# A nanobody against NIF3, mutation by mutation

The binder covered a mixed surface on NGG1p interacting factor NIF3 from Gammaproteobacteria. It comprised a helical face rich in small residues, a short stretch of strand, and loops presenting histidines, prolines and a tryptophan.

Target sequence: MRLAPVYRVTVFVPPAHVDALLASIAAVDDLAMGGYSEAMWISPGVTEQFRPGIDAHPTLGTRGELSRADSVRIEFALPRDPARLERLLRDGIHAHHPWEVPAVFVDESMFPLPDAAP

Starting nanobody (VHH): EVQLVESGGGLVQPGGSLRLSCTTSTSSVIFDIMGWYRQAPGKQRELVASISEGGGAIYADSMKGRFTISRDNARNTVFLEMNNLTTEDTAVYYCNAINKRSRFNPDDYWGQGTQVTVSS

Predicted structure:
């Protein structure tokens, strides 16, 4: 058993756009690891909270009032390759995410793999 | 006030082709993302294809190779060419257009839909 260094990526997306985001990520990188590809974790049932600012033009909620909306949490991992991460963030996530500044988090982590590498 | 109007739906035989178009009520705004979704009776709305302003197209797995999305940014129009249609493609097809905001509450517009029926 070996610990592979990875980036762990978490992104939140409105439910109506989950499938487009998943397809966009997969189109950029196969996320191949340990004999599997396109492994992603999809967690529905998230409630996102926000308060639109005074200059906002909201389609949801009212300026200055606390709003809540359904969201979906998507997670995946990739080897720690900054160039792959940059392409995934730019072309996989940002390009097909409905927000200009999507809620995305990147963590450095470790992923256990069997010793017999492909 | 942005309105999306789909056209090009109708009745077609299996193996046939259709070309859907979606026009917007304005040509002065280039949408960041445009796309096509569909909903068959008793099913959830599902992605067909989506295209970014830069022309990057993505497709649901079952549509790859049969459907082509394209857009005309000058006219804020998105197209869906559908080939080798089967009865499983029968659904209402919806146009979607997104204008992103610096805040997390984008302009997310949906059309009223156009019916596509594949029947012999």
């Amino acid at each position: 058993m070996r610990l592979a260094p990875v980036y762990r990526v978490t992104v939140f997306v409105p439910p109506a756009h989950v499938d487009a985001l998943l397809a966009s990520i997969a189109a950029v990188d196969d996320l191949a690891m340990g004999g599997y590809s396109e492994a992603m974790w999809i967690s529905p049932g998230v409630t996102e909270q926000f308060r639109p600012g005074i200059d906002a033009h909201p389609t949801l909620g009212t300026r200055g009032e606390l709003s809540r909306a359904d969201s979906v949490r998507i997670e995946f991992a990739l080897p720690r390759d900054p160039a792959r991460l940059e392409r995934l963030l730019r072309d996989g996530i940002h390009a097909h995410h409905p927000w200009e500044v999507p809620a995305v988090f990147v963590d450095e982590s470790m992923f256990p793999l069997p010793d017999a590498a492909p | 006030e942005v309105q999306l109007v789909e056209s090009g739906g109708g009745l077609v035989q299996p193996g046939g082709s259709l070309r859907l178009s979606c026009t917007t009520s304005t040509s002065s705004v280039i949408f960041d993302i445009m796309g096509w979704y569909r909903q068959a009776p008793g099913k959830q709305r599902e992605l067909v294809a989506s295209i970014s302003e830069g022309g990057g197209a993505i497709y649901a797995d079952s549509m790859k190779g049969r459907f082509t999305i394209s857009r005309d940014n000058a006219r804020n129009t998105v197209f869906l060419e559908m080939n080798n249609l089967t009865t499983e493609d029968t659904a209402v097809y919806y146009c979607n257009a997104i204008n992103k905001r610096s805040r997390f509450n984008p302009d997310d517009y949906w059309g009223q839909g156009t019916q596509v029926t594949v029947s012999s």

All structures and binding effects described here were computed, and none was measured. Residues are numbered sequentially along each chain, without an antibody numbering scheme.

At the start, the binder's framework residue L47 and CDR2 residue I58 lay against the target helix spanning D19 to S24, while I33 in CDR1 met target H96 and H97. CDR3 spread over target H17, F50, P58 to L60, and P98 to E100. Each step mutated the reference, meaning the best binder design so far, and was judged against it.

## Step 1: I51T

I51, in CDR2, only grazed target H96. I51T was expected to improve binding, and the variant became the reference.

Threonine touched H96 just as lightly, but neighbouring binder S52 gained contact with it and a hydrogen bond to the target A95 backbone. Binder R103 also met target W99. The benefit may therefore have been indirect, arising from how the loop settled.

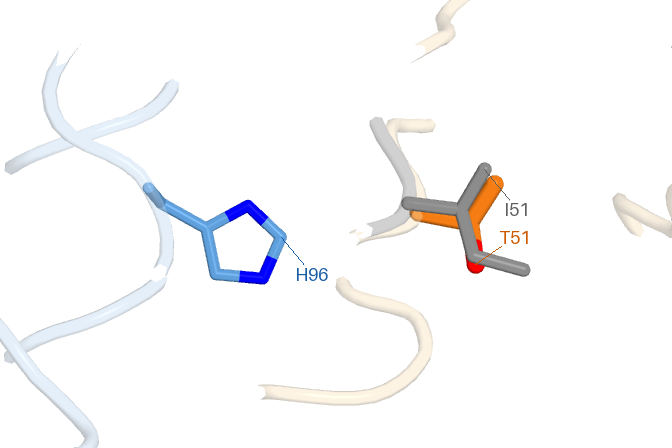
I51T beside target H96, with the old side chain in gray, the new one in orange and the target in blue. These views use one predicted model apiece and draw its polar contacts as dashes; the discussion ignores those that don't recur across predictions.

## Step 2: S28I, R101K and N105S

S28 in CDR1 had no lasting target contact. In CDR3, R101 brushed target E100, while N105 hydrogen-bonded to target H57 and T59 and rested against P58 and T59. For this variant, predicted binding persisted about unchanged, and the reference was kept.

Neither I28 nor K101 engaged the target steadily. S105 stayed against P58 and T59 without the hydrogen bonds, suggesting that these were dispensable here, unless the other mutations compensated.

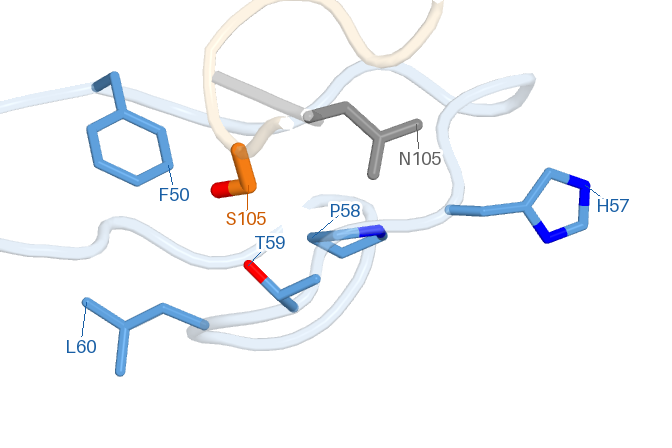
N105S with target F50 and H57 to L60.

## Step 3: K100Y

K100, in CDR3, hydrogen-bonded to the backbone of target H94 and H97 and lay along P98, W99 and E100. The prediction classed K100Y as strongly affinity-reducing, and it was discarded.

Tyrosine kept the same partners. Binder N105 lost its bond to target H57, but step 2 had tolerated that, so the contacts did not explain the drop. Lysine's flexible, positively charged tip may have suited the backbone carbonyls at this helix end better than a neutral ring.

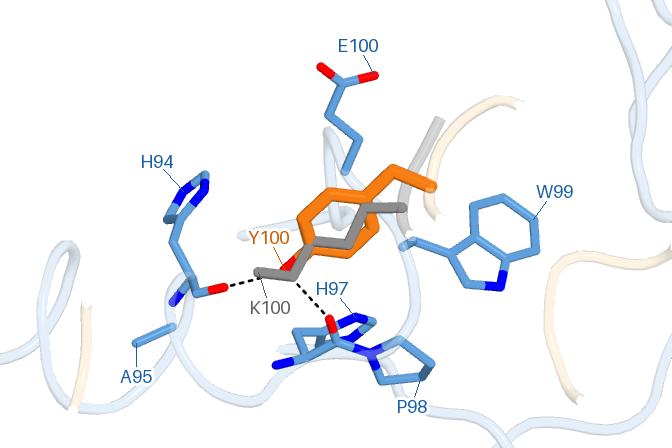
K100Y among target H94, A95 and H97 to E100.

## Step 4: S52T and P106M

S52 in CDR2 bonded to the target A95 backbone and touched H96, and P106 in CDR3 leaned on target W99. Predicted affinity after these mutations stood above that of the reference, and both were carried forward.

T52 kept the H96 contact but lost the bond. M106 reached target P14, H17, P98 and W99, and its backbone bonded to T59. Elsewhere, binder K100 gained a bond to target A95 and binder F104 reached target E48, while binder G56 and R103 lost backbone bonds. Replacing proline frees a backbone NH, which may have helped, although neither mutation was tested alone here.

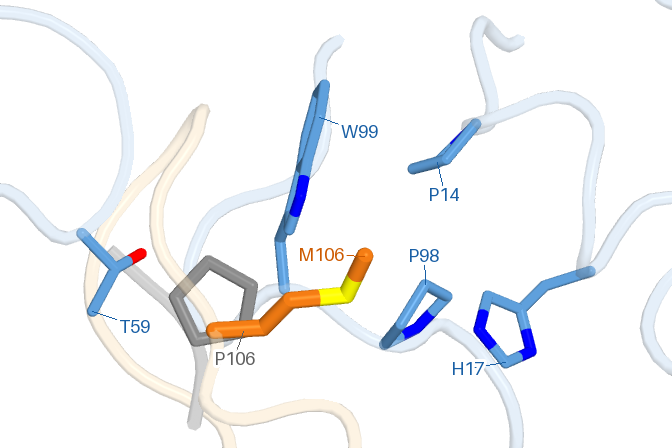
P106M with target P14, H17, T59, P98 and W99.

## Step 5: I33V, K100H and F104Y

I33 in CDR1 rested on target H96. In CDR3, K100 bonded to the backbone of target H94, A95 and H97, and F104 lay against target E48, F50 and W99. The combination was likely a large setback for binding and was dropped.

V33 barely reached the target, H100 kept the H97 bond but lost those to H94 and A95, and Y104 left E48. New contacts from binder S50, S102 and N105 apparently did not compensate. Losing lysine was a plausible cause, given step 3, but any of the mutations could have contributed.

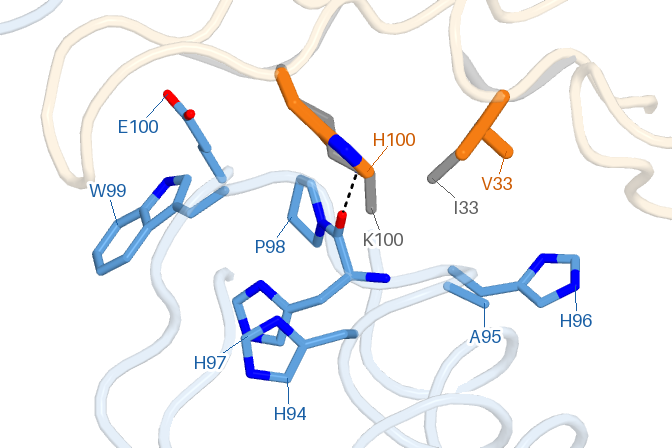
K100H and I33V beside target H94 to E100.

## Step 6: I58V, S102G and M106A

I58 in CDR2 covered target A20, A23, S24 and H96. In CDR3, S102 skimmed target W99 to V101, and M106 touched target P14, H17, P98 and W99. Together the mutations probably improved binding, according to the prediction, and all entered the reference.

V58 gave up A20, and A106 retained only P98 and the backbone bond to T59. G102 formed backbone-to-backbone hydrogen bonds with target E100 and V101. Glycine's conformational freedom may have allowed this pairing, though its share of the gain was not isolated. Binder D61 also no longer sat near the like-charged target E38.

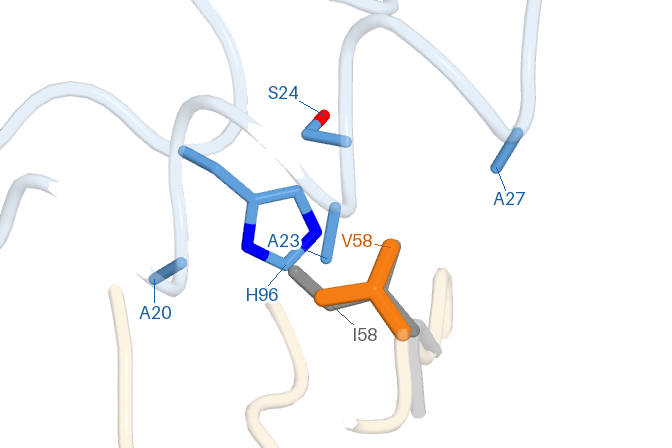
I58V against target A20, A23, S24, A27 and H96.

## Step 7: T52S

T52, in CDR2, sat against target A95 and H96. Restoring serine was expected to leave binding about as it was, so threonine stayed.

Serine made the same contacts, suggesting that the methyl group mattered little. This hinted that P106M had driven step 4, although the surrounding sequence had since changed.

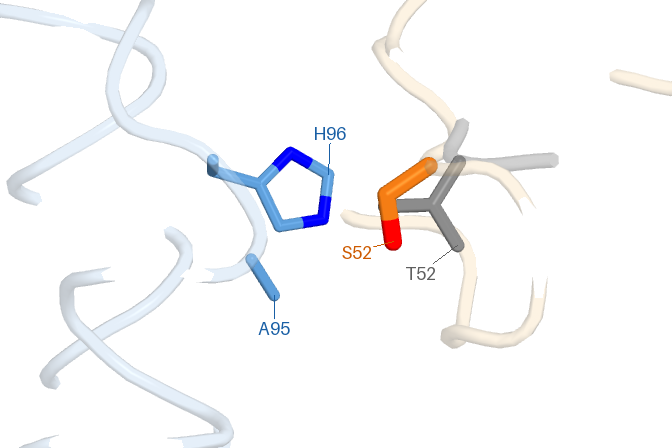
T52S beside target A95 and H96.

## Step 8: G56S and G102D

G56 in CDR2 lightly touched target H96, and G102 in CDR3 paired with the backbone of target E100 and V101. For this variant, modelled binding remained much the same, and neither mutation was kept.

S56 gained a backbone bond to H96, while D102 held E100 but released V101. These changes may have cancelled, or both may have been minor. Either way, glycine did not appear indispensable at 102.

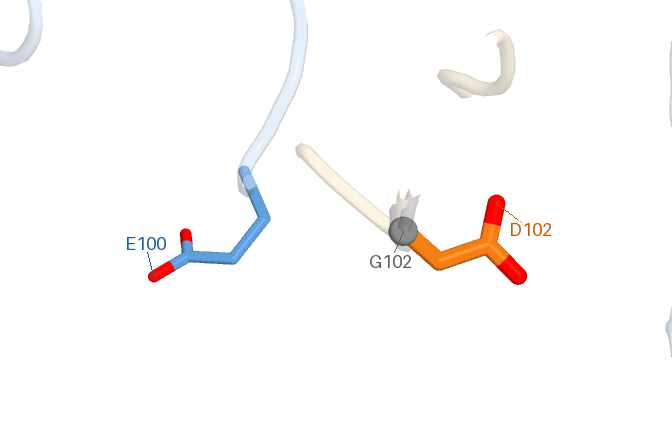
G102D next to target E100.

## Step 9: V58K

V58, in CDR2, contacted target A23, S24 and H96. V58K was classed as sharply reducing predicted affinity, and valine was retained.

Lysine kept those contacts and added target A27, while binder G102 lost its bond to target V101, a loss tolerated in step 8. The likelier cost was stripping water from a charged group on a largely nonpolar patch that had accepted isoleucine and valine.

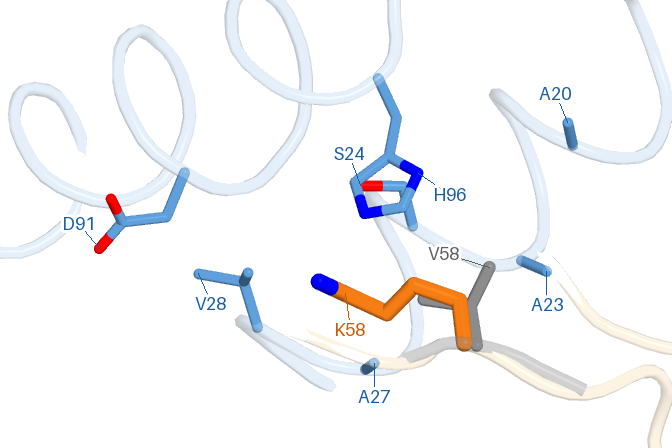
V58K with target A20, A23, S24, A27, V28, D91 and H96.

## Step 10: S28T, T52S and R101K

S28 in CDR1 made no stable contact, and T52 in CDR2 met target A95 and H96. R101 in CDR3 by now touched target T59 and bonded to the backbone of H57 and E100. Computed affinity after these mutations stood roughly level with that of the reference, which remained in place.

T28 and S52 behaved like their predecessors. K101 kept only the backbone pairing with E100, and binder N105 slipped off target P58. The arginine side chain thus seemed to add little.

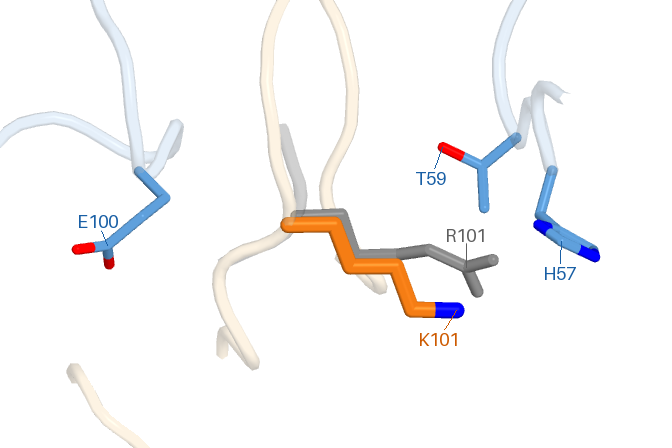
R101K near target H57, T59 and E100.

## Step 11: I98S and F104Y

Within CDR3, I98 lay against target H17 and P98, and F104 against target E48, F50 and W99. The pair was likely a major setback for binding and was not adopted.

Y104 added a hydrogen bond to E48 and contact with target L60, but S98 only grazed H17. Binder K100 lost its hold on target H97 and P98, and binder N105 its bond to target H57. Isoleucine's bulk may have supported the loop, though a penalty from tyrosine could not be excluded.

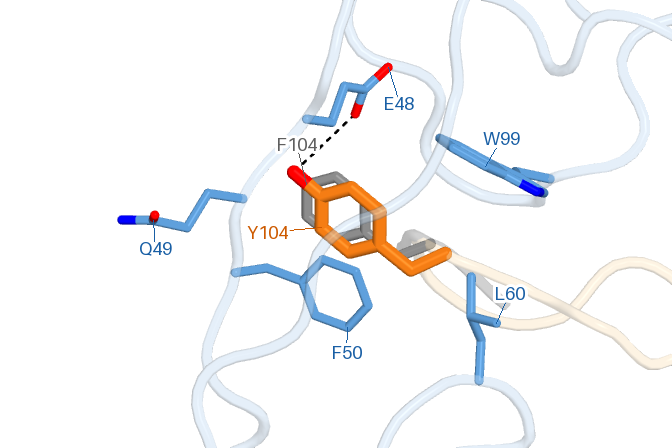
F104Y among target E48, Q49, F50, L60 and W99.

## Step 12: F104I

The ring of F104, in CDR3, met target E48 and the aromatic F50 and W99. F104I probably impaired binding in the model, so phenylalanine stayed.

Isoleucine kept F50 and W99 and gained a backbone bond to W99, but lost E48. Binder N105 also lost bonds to target H57 and T59. A flat ring may have filled this aromatic patch better than a shorter, branched chain.

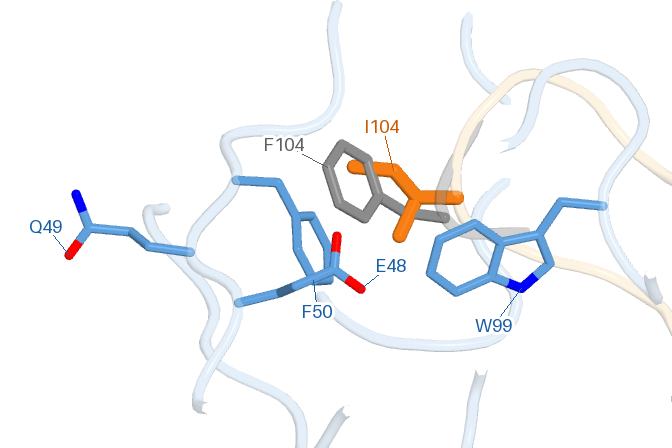
F104I with target E48, Q49, F50 and W99.

## Step 13: N105H

N105, in CDR3, bonded to target H57 and T59 and nestled against P58 and T59. N105H was expected to weaken binding and was set aside.

Histidine reproduced these interactions, and only the bond from binder G102 to target V101 disappeared, so the contacts gave no clear explanation. Since serine had been tolerated, the ring's bulk was a possible cause.

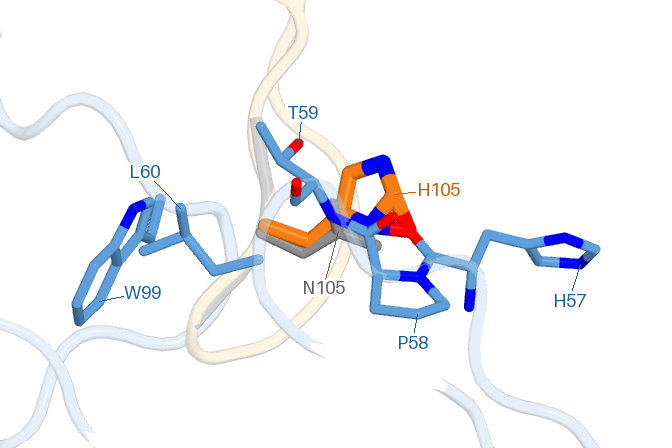
N105H beside target H57 to L60 and W99.

## Step 14: G102T, R103V and N105W

In CDR3, G102 paired with target E100 and V101, R103 touched V101, and N105 bonded to target H57 and T59. For this variant, predicted binding deteriorated, and the reference stood.

T102 lost the backbone pairing, V103 touched target W99 and V101, and W105 lay on H57 and P58 without hydrogen bonds. Branching at 102 or bulk at 105 may have displaced the loop, but the effects could not be separated.

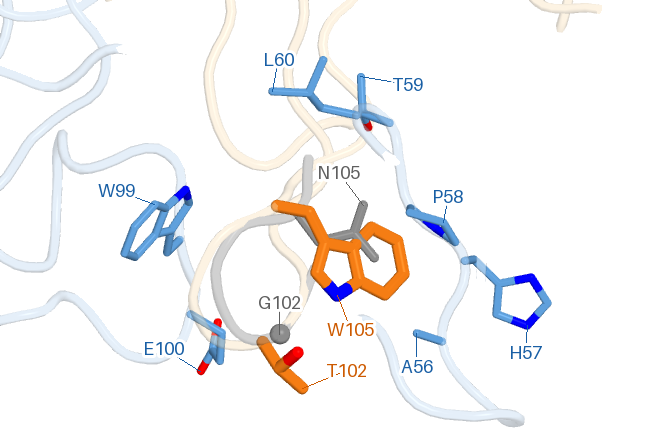
N105W and G102T with target A56 to L60, W99 and E100.

## Step 15: I33R, R101S and F104Y

I33 in CDR1 touched target H96. In CDR3, R101 engaged target H57, T59 and E100, and F104 covered target E48, F50 and W99. The prediction classed this mutant as strongly affinity-reducing, and it was rejected.

R33 gained hydrogen bonds to target H17 and H96, but S101 merely brushed H57. Y104 exchanged E48 for a backbone bond to W99, and binder N105 lost much of its grip on target H57 and T59. A loosened CDR3 may have outweighed the new bonds, with no single mutation identifiable as the cause.

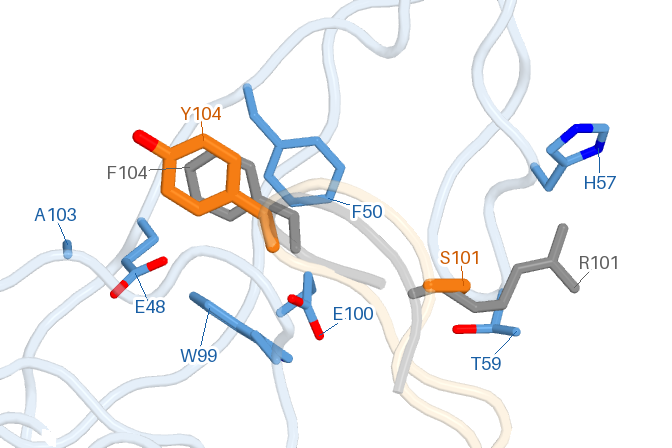
F104Y and R101S with target E48, F50, H57, T59, W99 and E100.

## Step 16: A106F

A106, in CDR3, touched target P98 and bonded through its backbone to T59. A106F was likely a setback for binding, and alanine was kept.

Phenylalanine preserved these contacts and added target P14, H17 and W99. Methionine had reached the same residues in a favourable step, so the contacts alone did not explain the loss. A rigid ring may have fitted less easily than a flexible or small side chain.

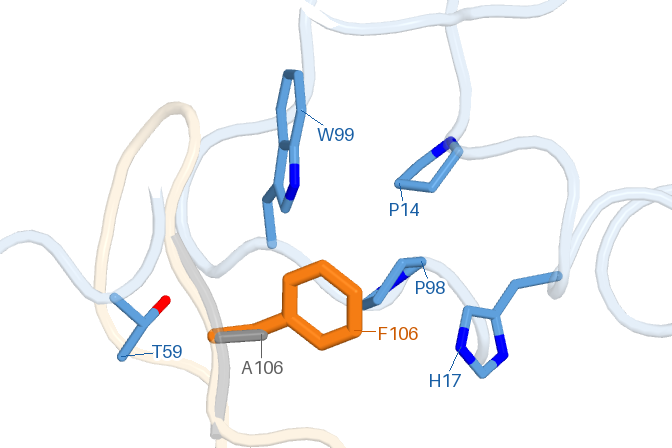
A106F among target P14, H17, T59, P98 and W99.

## The resulting design: I51T, S52T, I58V, S102G and P106A

The best design overall emerged at step 6. It was predicted to bind far better than the starting nanobody, and its interface was modelled with confidence.

Final sequence: EVQLVESGGGLVQPGGSLRLSCTTSTSSVIFDIMGWYRQAPGKQRELVASTTEGGGAVYADSMKGRFTISRDNARNTVFLEMNNLTTEDTAVYYCNAINKRGRFNADDYWGQGTQVTVSS

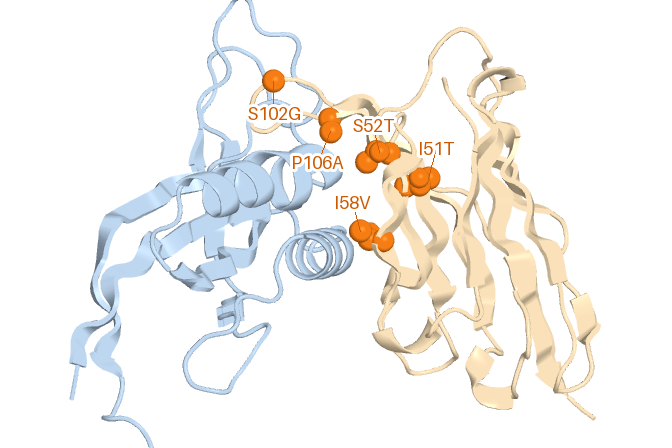
The final complex, with the target in pale blue, the binder in pale orange and the side chains that differ from the start as orange spheres.

## What this target wanted from a binder

The predictions favoured an interface carried by CDR3 around target H94 to V101. They preferred lysine at binder position 100, facing the target backbone, and phenylalanine at 104, against target F50 and W99. Small or modest side chains suited 105 and 106 beside target T59. Combined mutations gave weaker support for a hydrophobic residue at 98 and for a backbone at 101 and 102 able to pair with target E100.

Outside CDR3, the predictions favoured threonine at 51, serine or threonine at 52, and an aliphatic residue at 58 against the target helix. Binder I33, L47 and D108 also held contacts, but I33 was never changed alone and the others were untested.

They argued against rings at 100, 105 and 106, lysine at 58, and isoleucine at 104. Tyrosine at 104 appeared only in much poorer variants, though always with other mutations. Extra contacts were an unreliable guide, since several larger side chains touched more of the target while predicted binding fell.